# Substitutions in a minibinder against ribonuclease VapC

The target is ribonuclease VapC from Chromatiaceae.

Target sequence: MSAQRRGRQSYVSDISLIDANVILRYLLADHPELHLRSKTILDAVRTDGRRVLIPESVLAECVYVMQRIYQVPRAEIASKLAILLGFPGVTGEGLPILRQSLAIYADTNLSFVDTLIAAHAAARQQPVETFDKGLRRYLDLQLKSDV

Starting binder sequence: QDPYRFFFRRRDRKARTDNMRRVIEENFSGDDRDILLALLDAVEKGDPSARSKLRAAEEAIDDSSDLSSDELSLAWRVVEILRWWARDYADDHQ

Backbone model:
């Protein structure tokens, strides 16, 4: 009974992983040919039932490049990526964490990695061990606003 | 909100290269900065020498003992992006 799941090719072909350059070329449109190829992929995710998974590390790379190299404002990064995460074909059990992390990112000066930690801590109701004073302050304020 | 309003058009190329120039100038110094700026100039002009300048930048980054881990990570991403731009800008000057 338990051995039957390993041969199912359809699960592998139904959901693609997607890397940061596909997302970045789609949003930033700084390479016309790669933008068009990325648009083909992401339009299918948006309207044609194509399914993709976006790992936390991929989203973190997107945030890093948009912030450090393209100097996009934090609120705009969060807004654009949240819209993309809302495409019907974007799937995965981590999606609520990614959305919450972007919301925290927009409203704070935390690194995106720290916003992921904060989002996980809130979802799990678990304490965080950190040496980062900014993250510690954020977490303490969340406890204080809990009325 | 429509993500399509987020897209940069081809005519935004100057703003894009001006921004990259600022990133390079703010984060690098000495030979590393000079190599990256020379690469950016060649890429902006669609100069065939951009390929060899890409190679020189990669070698300089590999050989550098002066870059912090954060600077090194940024340098490799800058080179990756400039490699993508080099193809786009060269095609437009053909």
């Amino acid at each position: 009974m338990s051995a039957q799941r390993r041969g199912r090719q359809s699960y592998v072909s139904d959901i693609s992983l997607i890397d940061a350059n596909v997302i970045l070329r789609y949003l930033l449109a700084d390479h016309p040919e790669l933008h068009l190829r990325s648009k083909t992929i992401l339009d299918a995710v948006r309207t044609d039932g194509r399914r993709v998974l976006i790992p936390e590390s991929v989203l973190a790379e997107c945030v890093y490049v948009m912030q450090r190299i393209y100097q996009v404002p934090r609120a705009e990064i969060a807004s654009k990526l949240a819209i993309l995460l809302g495409f019907p074909g974007v799937t995965g059990e981590g999606l609520p964490i990614l959305r919450q992390s972007l919301a925290i990112y927009a409203d704070t000066n935390l690194s995106f990695v720290d916003t992921l930690i904060a989002a996980h801590a809130a979802a799990r109701q678990q304490p965080v061990e950190t040496f980062d004073k900014g993250l510690r302050r954020y977490l303490d304020l969340q406890l204080k606003s809990d009325v | 909100q429509d993500p399509y309003r987020f897209f940069f058009r081809r005519r935004d190329r100057k703003a894009r290269t001006d921004n990259m120039r600022r990133v390079i100038e703010e984060n690098f110094s000495g030979d590393d900065r000079d190599i990256l700026l020379a690469l950016l100039d060649a890429v902006e002009k669609g100069d065939p020498s951009a390929r060899s300048k890409l190679r020189a930048a990669e070698e300089a980054i590999d050989d550098s003992s002066d870059l912090s881990s954060d600077e090194l990570s940024l340098a490799w991403r800058v080179v990756e992006i400039l490699r993508w731009w080099a193809r786009d800008y060269a095609d437009d000057h053909q």

Every structure here, and every gain, loss or lack of change, is a computed estimate rather than a measurement.

## Step 1

What happens when the binder's fourth helix takes Leu74 to Phe, Arg77 to Ile and Trp85 to Met? Leu74 rests on target Arg68 and Ile69, Arg77 forms a salt bridge with target Glu61, and Trp85 hydrogen-bonds to target Asp30 while touching Tyr70.

Result: The variant ranks worse than the starting design and has no reliable predicted position on the target. Losing two polar links is a plausible cause, though the substitutions cannot be judged separately.

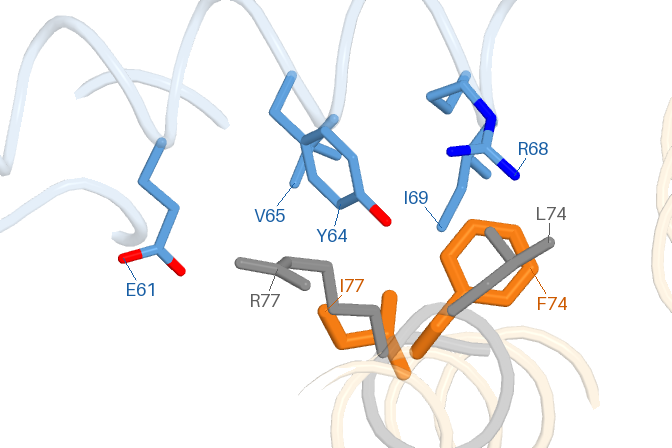
Arg77 to Ile and Leu74 to Phe, with old side chains gray, new ones orange, and target Glu61, Tyr64, Val65, Arg68 and Ile69 blue. Throughout, dashed lines are the polar contacts of just the one model drawn; the text follows the consensus of the predictions, so the two can differ.

## Step 2

How does the binder fare with Phe8 to Trp, Ser73 to Ala and Glu80 to Leu? Phe8, in the N-terminal loop, lies against target Leu28 and shares a backbone hydrogen bond with it. In helix 4, Ser73 and Glu80 only graze target Tyr64 and Asn21, respectively.

Result: It ranks worse, and its placement is uncertain. The larger tryptophan may fit poorly, but either helix substitution could also be responsible.

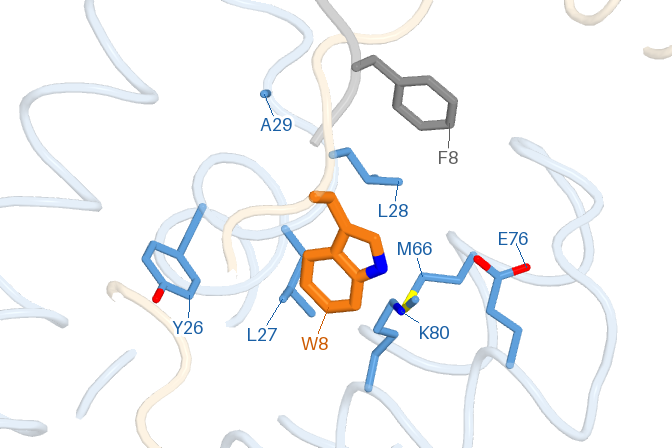
Phe8 to Trp, overlaid on the earlier pose near target Leu27, Leu28 and Met66.

## Step 3

What follows from Tyr4 to Gln, Phe6 to Asp and Asp88 to Ile? In the binder's loop, Tyr4 touches target Tyr26 and hydrogen-bonds to Arg46, while Phe6 meets target Val72, Glu76 and Lys80. Asp88, in helix 4, contacts target Pro32.

Result: The ranking is worse, with no dependable model of the complex. Replacing two aromatic rings with polar groups probably costs the loop useful nonpolar surface.

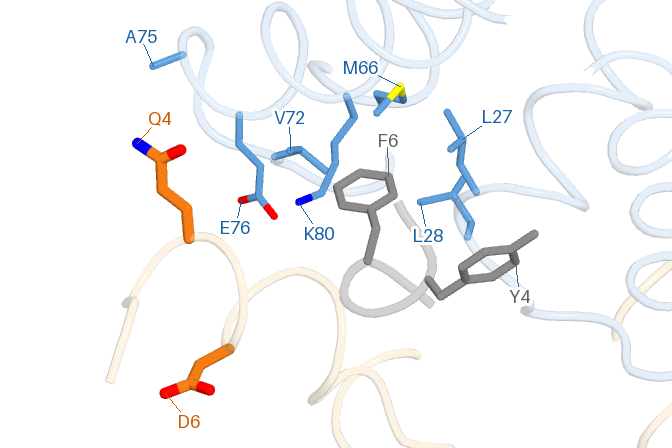
Tyr4 to Gln and Phe6 to Asp, overlaid on the earlier pose near target Val72, Glu76 and Lys80.

## Step 4

What does Arg11 to Leu do alone? This binder loop arginine has no consistent contact with the target.

Result: The design ranks worse and cannot be placed reliably. The contacts do not explain why.

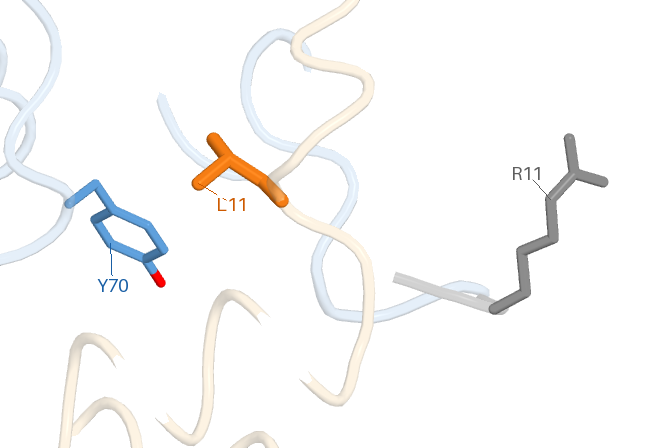
Arg11 to Leu, overlaid on the earlier pose near target Tyr70.

## Step 5

How do Arg16 to Lys, Asn19 to Tyr and Arg87 to His act together? In binder helix 1, Arg16 lies against target Asp30, and Asn19 hydrogen-bonds to the backbone of target Ile69. Arg87, in helix 4, brushes target His31.

Result: Together they rank worse, leaving the binding geometry unclear. One possible reason is that tyrosine is too long to reproduce asparagine's bond to the backbone.

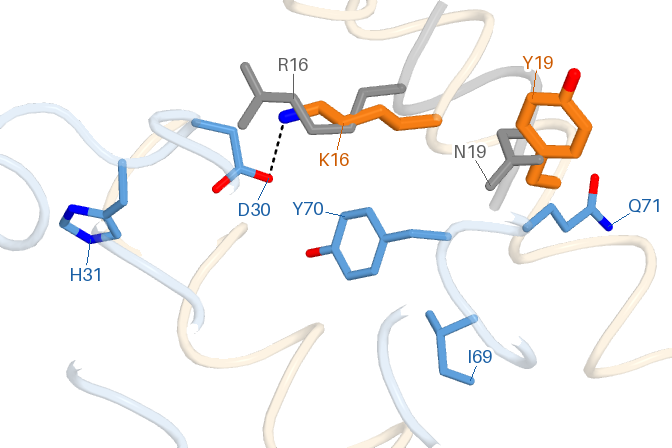
Asn19 to Tyr and Arg16 to Lys, with target Asp30, Ile69 and Tyr70.

## Step 6

What comes of reversing a charge with Arg22 to Asp? Arg22, in binder helix 1, hydrogen-bonds to target Gln71.

Result: The variant ranks about the same and is not kept. The short aspartate finds no lasting partner, which suggests that the hydrogen bond contributes little.

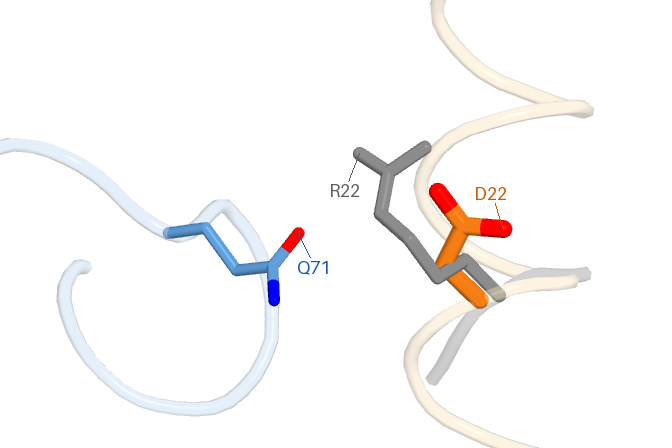
Arg22 to Asp, with target Gln71.

## Step 7

What if Phe8 to Trp and Arg16 to Lys accompany Asn19 to Phe? The original binder residues contact target Leu28, Asp30 and the Ile69 backbone, respectively.

Result: This combination ranks worse and yields no trustworthy pose. Phenylalanine's side chain cannot make asparagine's hydrogen bond, which may matter, but the other two substitutions also appear in earlier losses.

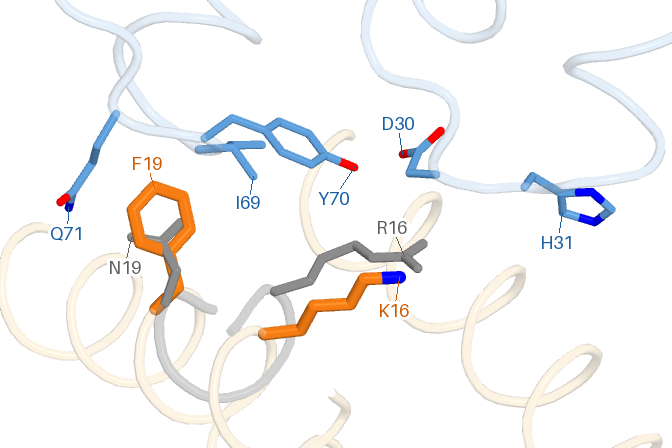
Asn19 to Phe and Arg16 to Lys, with target Asp30, Ile69 and Tyr70.

## Step 8

How does Arg77 to Lys compare? In binder helix 4, Arg77 pairs with target Glu61 and lies along Tyr64 and Ile69.

Result: The ranking is essentially unchanged, so the starting design stays. Lys77 keeps the salt bridge and touches target Val65 and Ile69, while some loop contacts shift. Either long, positive side chain seems to suit this site.

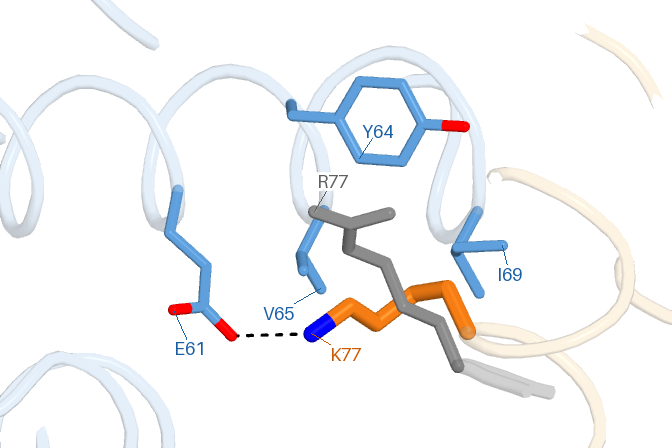
Arg77 to Lys, with target Glu61, Tyr64, Val65 and Ile69.

## Step 9

What is the effect of Phe8 to Ile in the binder's loop? Phe8 meets target Leu28 through both packing and a backbone hydrogen bond.

Result: It ranks about level and is set aside. Ile8 touches target Leu28, Val72, Glu76 and Lys80, and its backbone bond moves to Leu27. Binder Tyr4 loses target Tyr26, so the loop may simply be trading contacts.

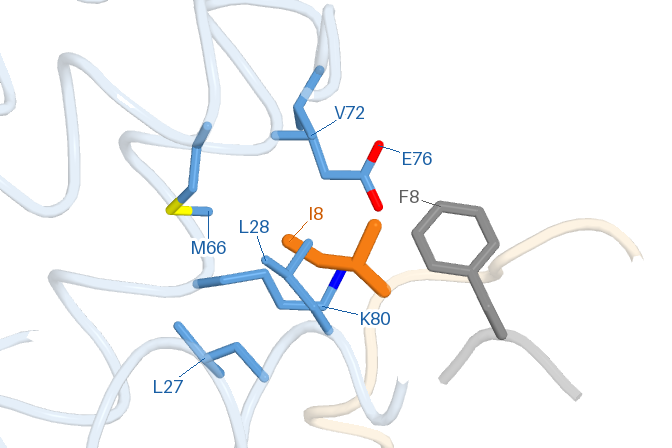
Phe8 to Ile, with the old binder overlaid on the new pose near target Leu27, Leu28 and Val72.

## Step 10

Where do Phe6 to Tyr, Arg22 to Leu and Asn27 to Asp leave the binder? Loop residue Phe6 touches target Val72, Glu76 and Lys80. In helix 1, Arg22 and Asn27 hydrogen-bond to target Gln71 and Arg68, respectively.

Result: The binder ranks worse, with its position unresolved. Since Arg22 is dispensable in step 6, losing its bond is unlikely to be the whole cause.

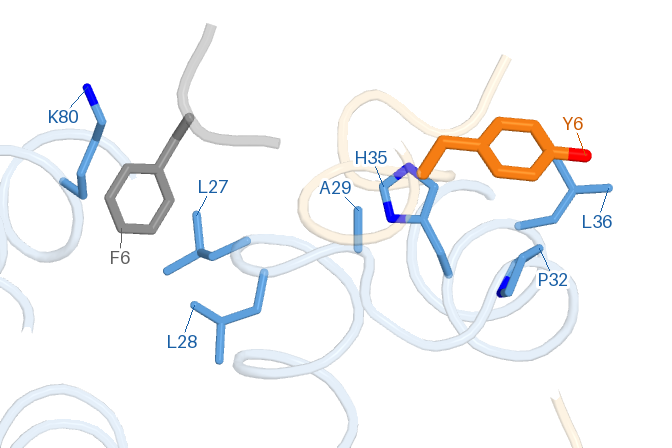
Phe6 to Tyr, overlaid on the earlier pose near target Leu27, Ala29 and His35.

## Step 11

What does Arg10 to Phe do alone? Arg10, in the binder's loop, makes only glancing contact with target Pro32.

Result: The variant ranks far better and becomes the best design so far. Phe10 settles against target Leu28 and Tyr70, a hydrophobic patch that probably suits an aromatic ring and anchors the loop.

Binder Arg9 also gains a salt bridge to target Glu76, and binder Glu26 a hydrogen bond to target Gln71. Binder Tyr4, Arg77 and Trp84 each lose some packing.

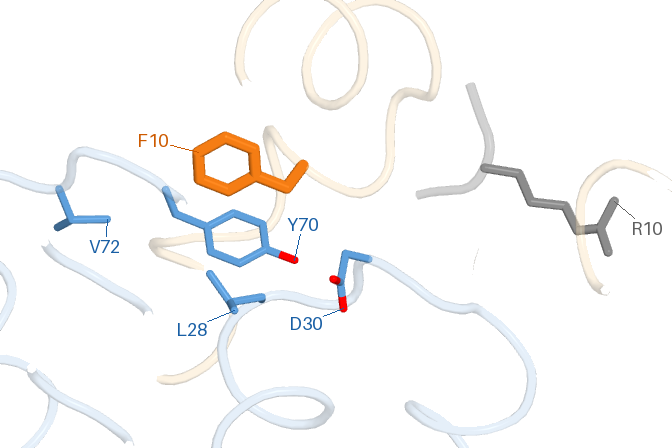
Arg10 to Phe, with the old binder overlaid on the new pose near target Leu28, Tyr70 and Val72.

## Step 12

With Phe10 in place, how does Arg9 to Gly fare? This binder loop arginine forms the salt bridge with target Glu76.

Result: It ranks worse than the best design so far. Gly9 holds no steady contact, although its neighbours pick up some packing. The lost charge pair, or a floppier backbone, could explain the drop.

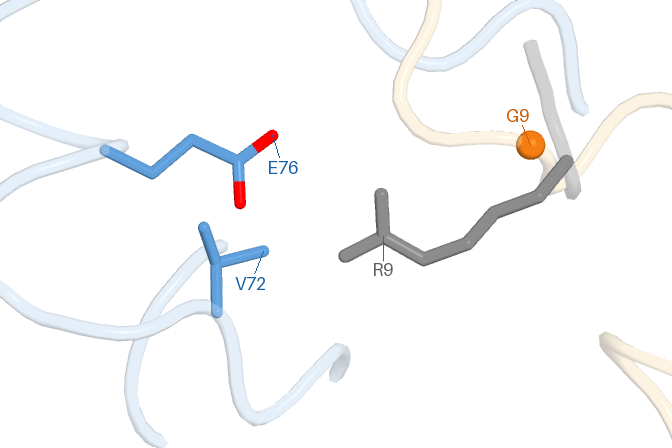
Arg9 to Gly, with target Val72 and Glu76.

## Step 13

What happens with Phe6 to Pro, Ser73 to Arg and Trp84 to Leu? Binder loop residue Phe6 now rests on target Lys80. In helix 4, Ser73 skims target Tyr64, and Trp84 scarcely reaches target Asn21 and His31.

Result: The design ranks better, and all three substitutions carry forward. Pro6 sits against target Leu27, Ala29 and His35. Arg73 forms a salt bridge with target Glu61 and lies along Tyr64, while Leu84 fits against target Arg25 and His31. The added charge pair and new packing may both help, but no substitution is tested alone.

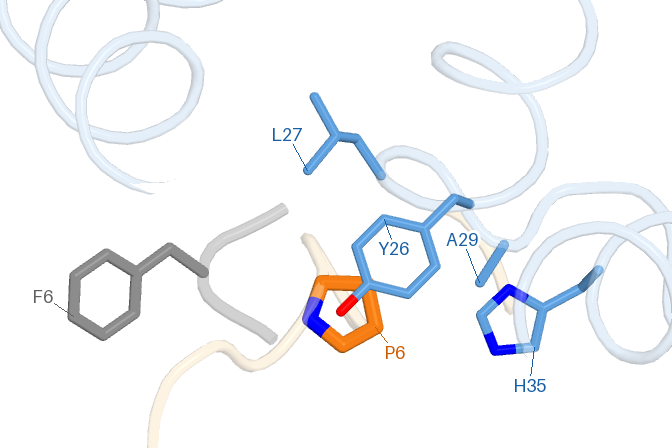
Phe6 to Pro, with the old binder overlaid on the new pose near target Leu27, Ala29 and His35.

## Step 14

How does the binder respond to Arg5 to Ala, Asn19 to Tyr and Leu74 to Met? The loop backbone at Arg5 hydrogen-bonds to target Lys80, and Asn19 bonds to the target's Ile69 backbone. Leu74 touches target Arg68 and Ile69, with a backbone bond to Tyr64.

Result: It ranks far worse. Ala5 and Met74 preserve their predecessors' contacts, whereas Tyr19 loses the hydrogen bond and only brushes target Tyr70 and Gln71. Position 19 is therefore the likeliest cause, consistent with steps 5 and 7, though not isolated.

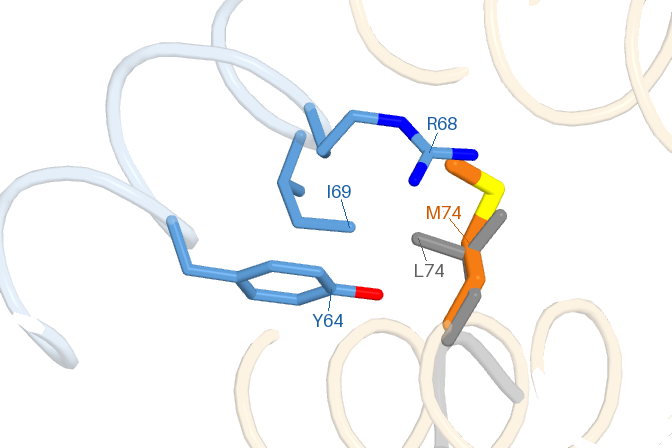
Leu74 to Met, with target Tyr64, Arg68 and Ile69.

## Step 15

What does shortening Ile81 to Val do? In binder helix 4, Ile81 contacts target Ile69 and Tyr70.

Result: The ranking hardly moves, and isoleucine stays. Val81 still reaches target Ile69 but not Tyr70, suggesting that the latter contact is expendable here.

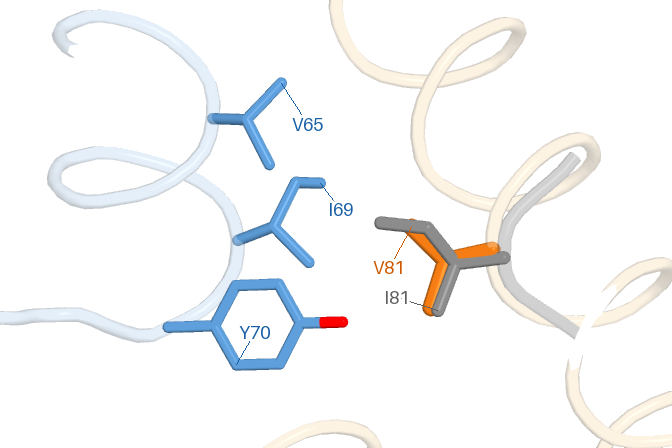
Ile81 to Val, with target Val65, Ile69 and Tyr70.

## Step 16

What about Pro6 to Ile? The binder's loop proline lies against target Leu27, Ala29 and His35.

Result: The two designs rank about equally, and proline is retained. Ile6 still meets target Leu27 and His35, so proline's rigid ring appears unnecessary.

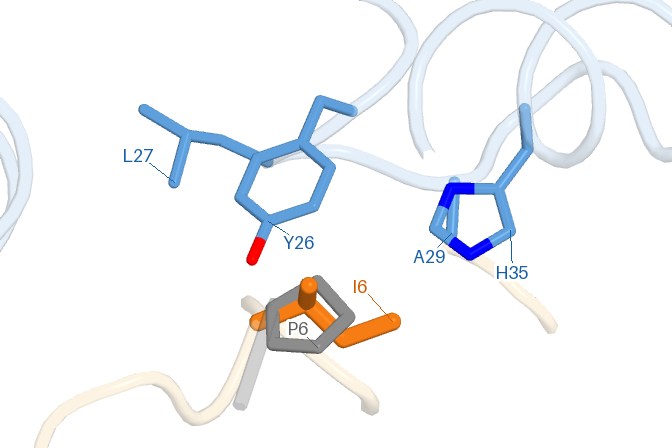
Pro6 to Ile, with target Tyr26, Leu27, Ala29 and His35.

## Step 17

What follows from Phe8 to Gly, Asp34 to Thr and Arg77 to Lys? In the best design so far, neither Phe8 in the loop nor Asp34 in helix 2 has a persistent target contact. Arg77 pairs with target Glu61 and touches Tyr64 and Ile69.

Result: This variant ranks better, and all three substitutions are kept. Lys77 holds the salt bridge and contacts target Val65 and Ile69, while Gly8 and Thr34 have no regular partners. The contacts do not explain the gain, and Lys77 alone is neutral in the earlier setting of step 8.

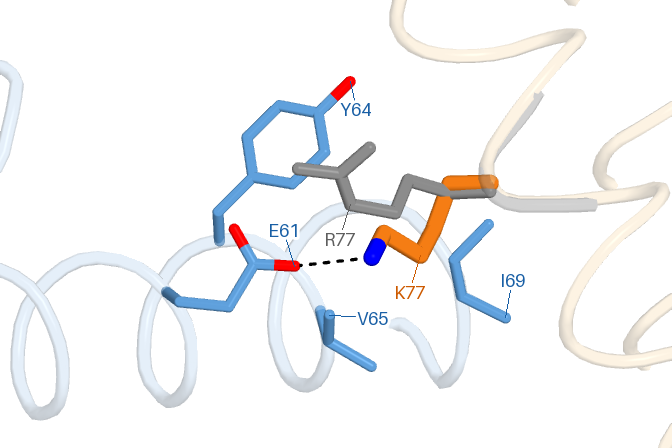
Arg77 to Lys, with target Glu61, Tyr64, Val65 and Ile69.

## What does this target want from a binder?

The design from step 17 is the best overall and ranks far better than the start. It carries Phe6 to Pro, Phe8 to Gly, Arg10 to Phe, Asp34 to Thr, Ser73 to Arg, Arg77 to Lys and Trp84 to Leu.

Final binder sequence: QDPYRPFGRFRDRKARTDNMRRVIEENFSGDDRTILLALLDAVEKGDPSARSKLRAAEEAIDDSSDLSSDELRLAWKVVEILRLWARDYADDHQ

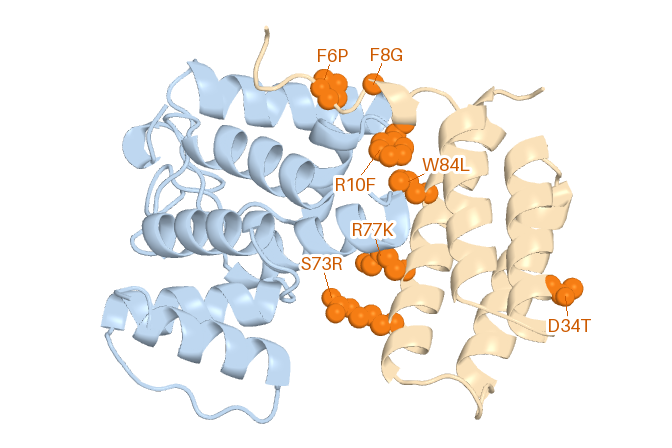
The final complex, with the target pale blue, the binder pale orange and side chains that differ from the start as orange spheres.

The predictions favor hydrophobic anchors in the binder's N-terminal loop. The clearest is Phe10, against target Leu28, Tyr70 and Val72. Binder Phe7, never varied, also lies against a broad surface that includes target Leu27, Leu28 and Met66. Position 6 accepts proline or isoleucine, and position 8 needs no side chain in the final design.

Along helix 4, they favor positive side chains at 73 and 77 facing target Glu61, with arginine or lysine serving at 77. The final model also places binder Leu74 against target Arg68, Leu84 against target Arg25 and His31, and Trp85 against target Asp30 and Tyr70. In helix 1, the small polar Asn19 appears important for its bond to the target's Ile69 backbone, whereas Arg22 can be spared.

The predictions argue against aromatic residues at binder position 19 and against making positions 4 and 6 both polar and nonaromatic, although that evidence comes from combined substitutions. Loop arginines need individual judgment: phenylalanine at 10 brings a large gain, but glycine at 9 and leucine at 11 each rank worse.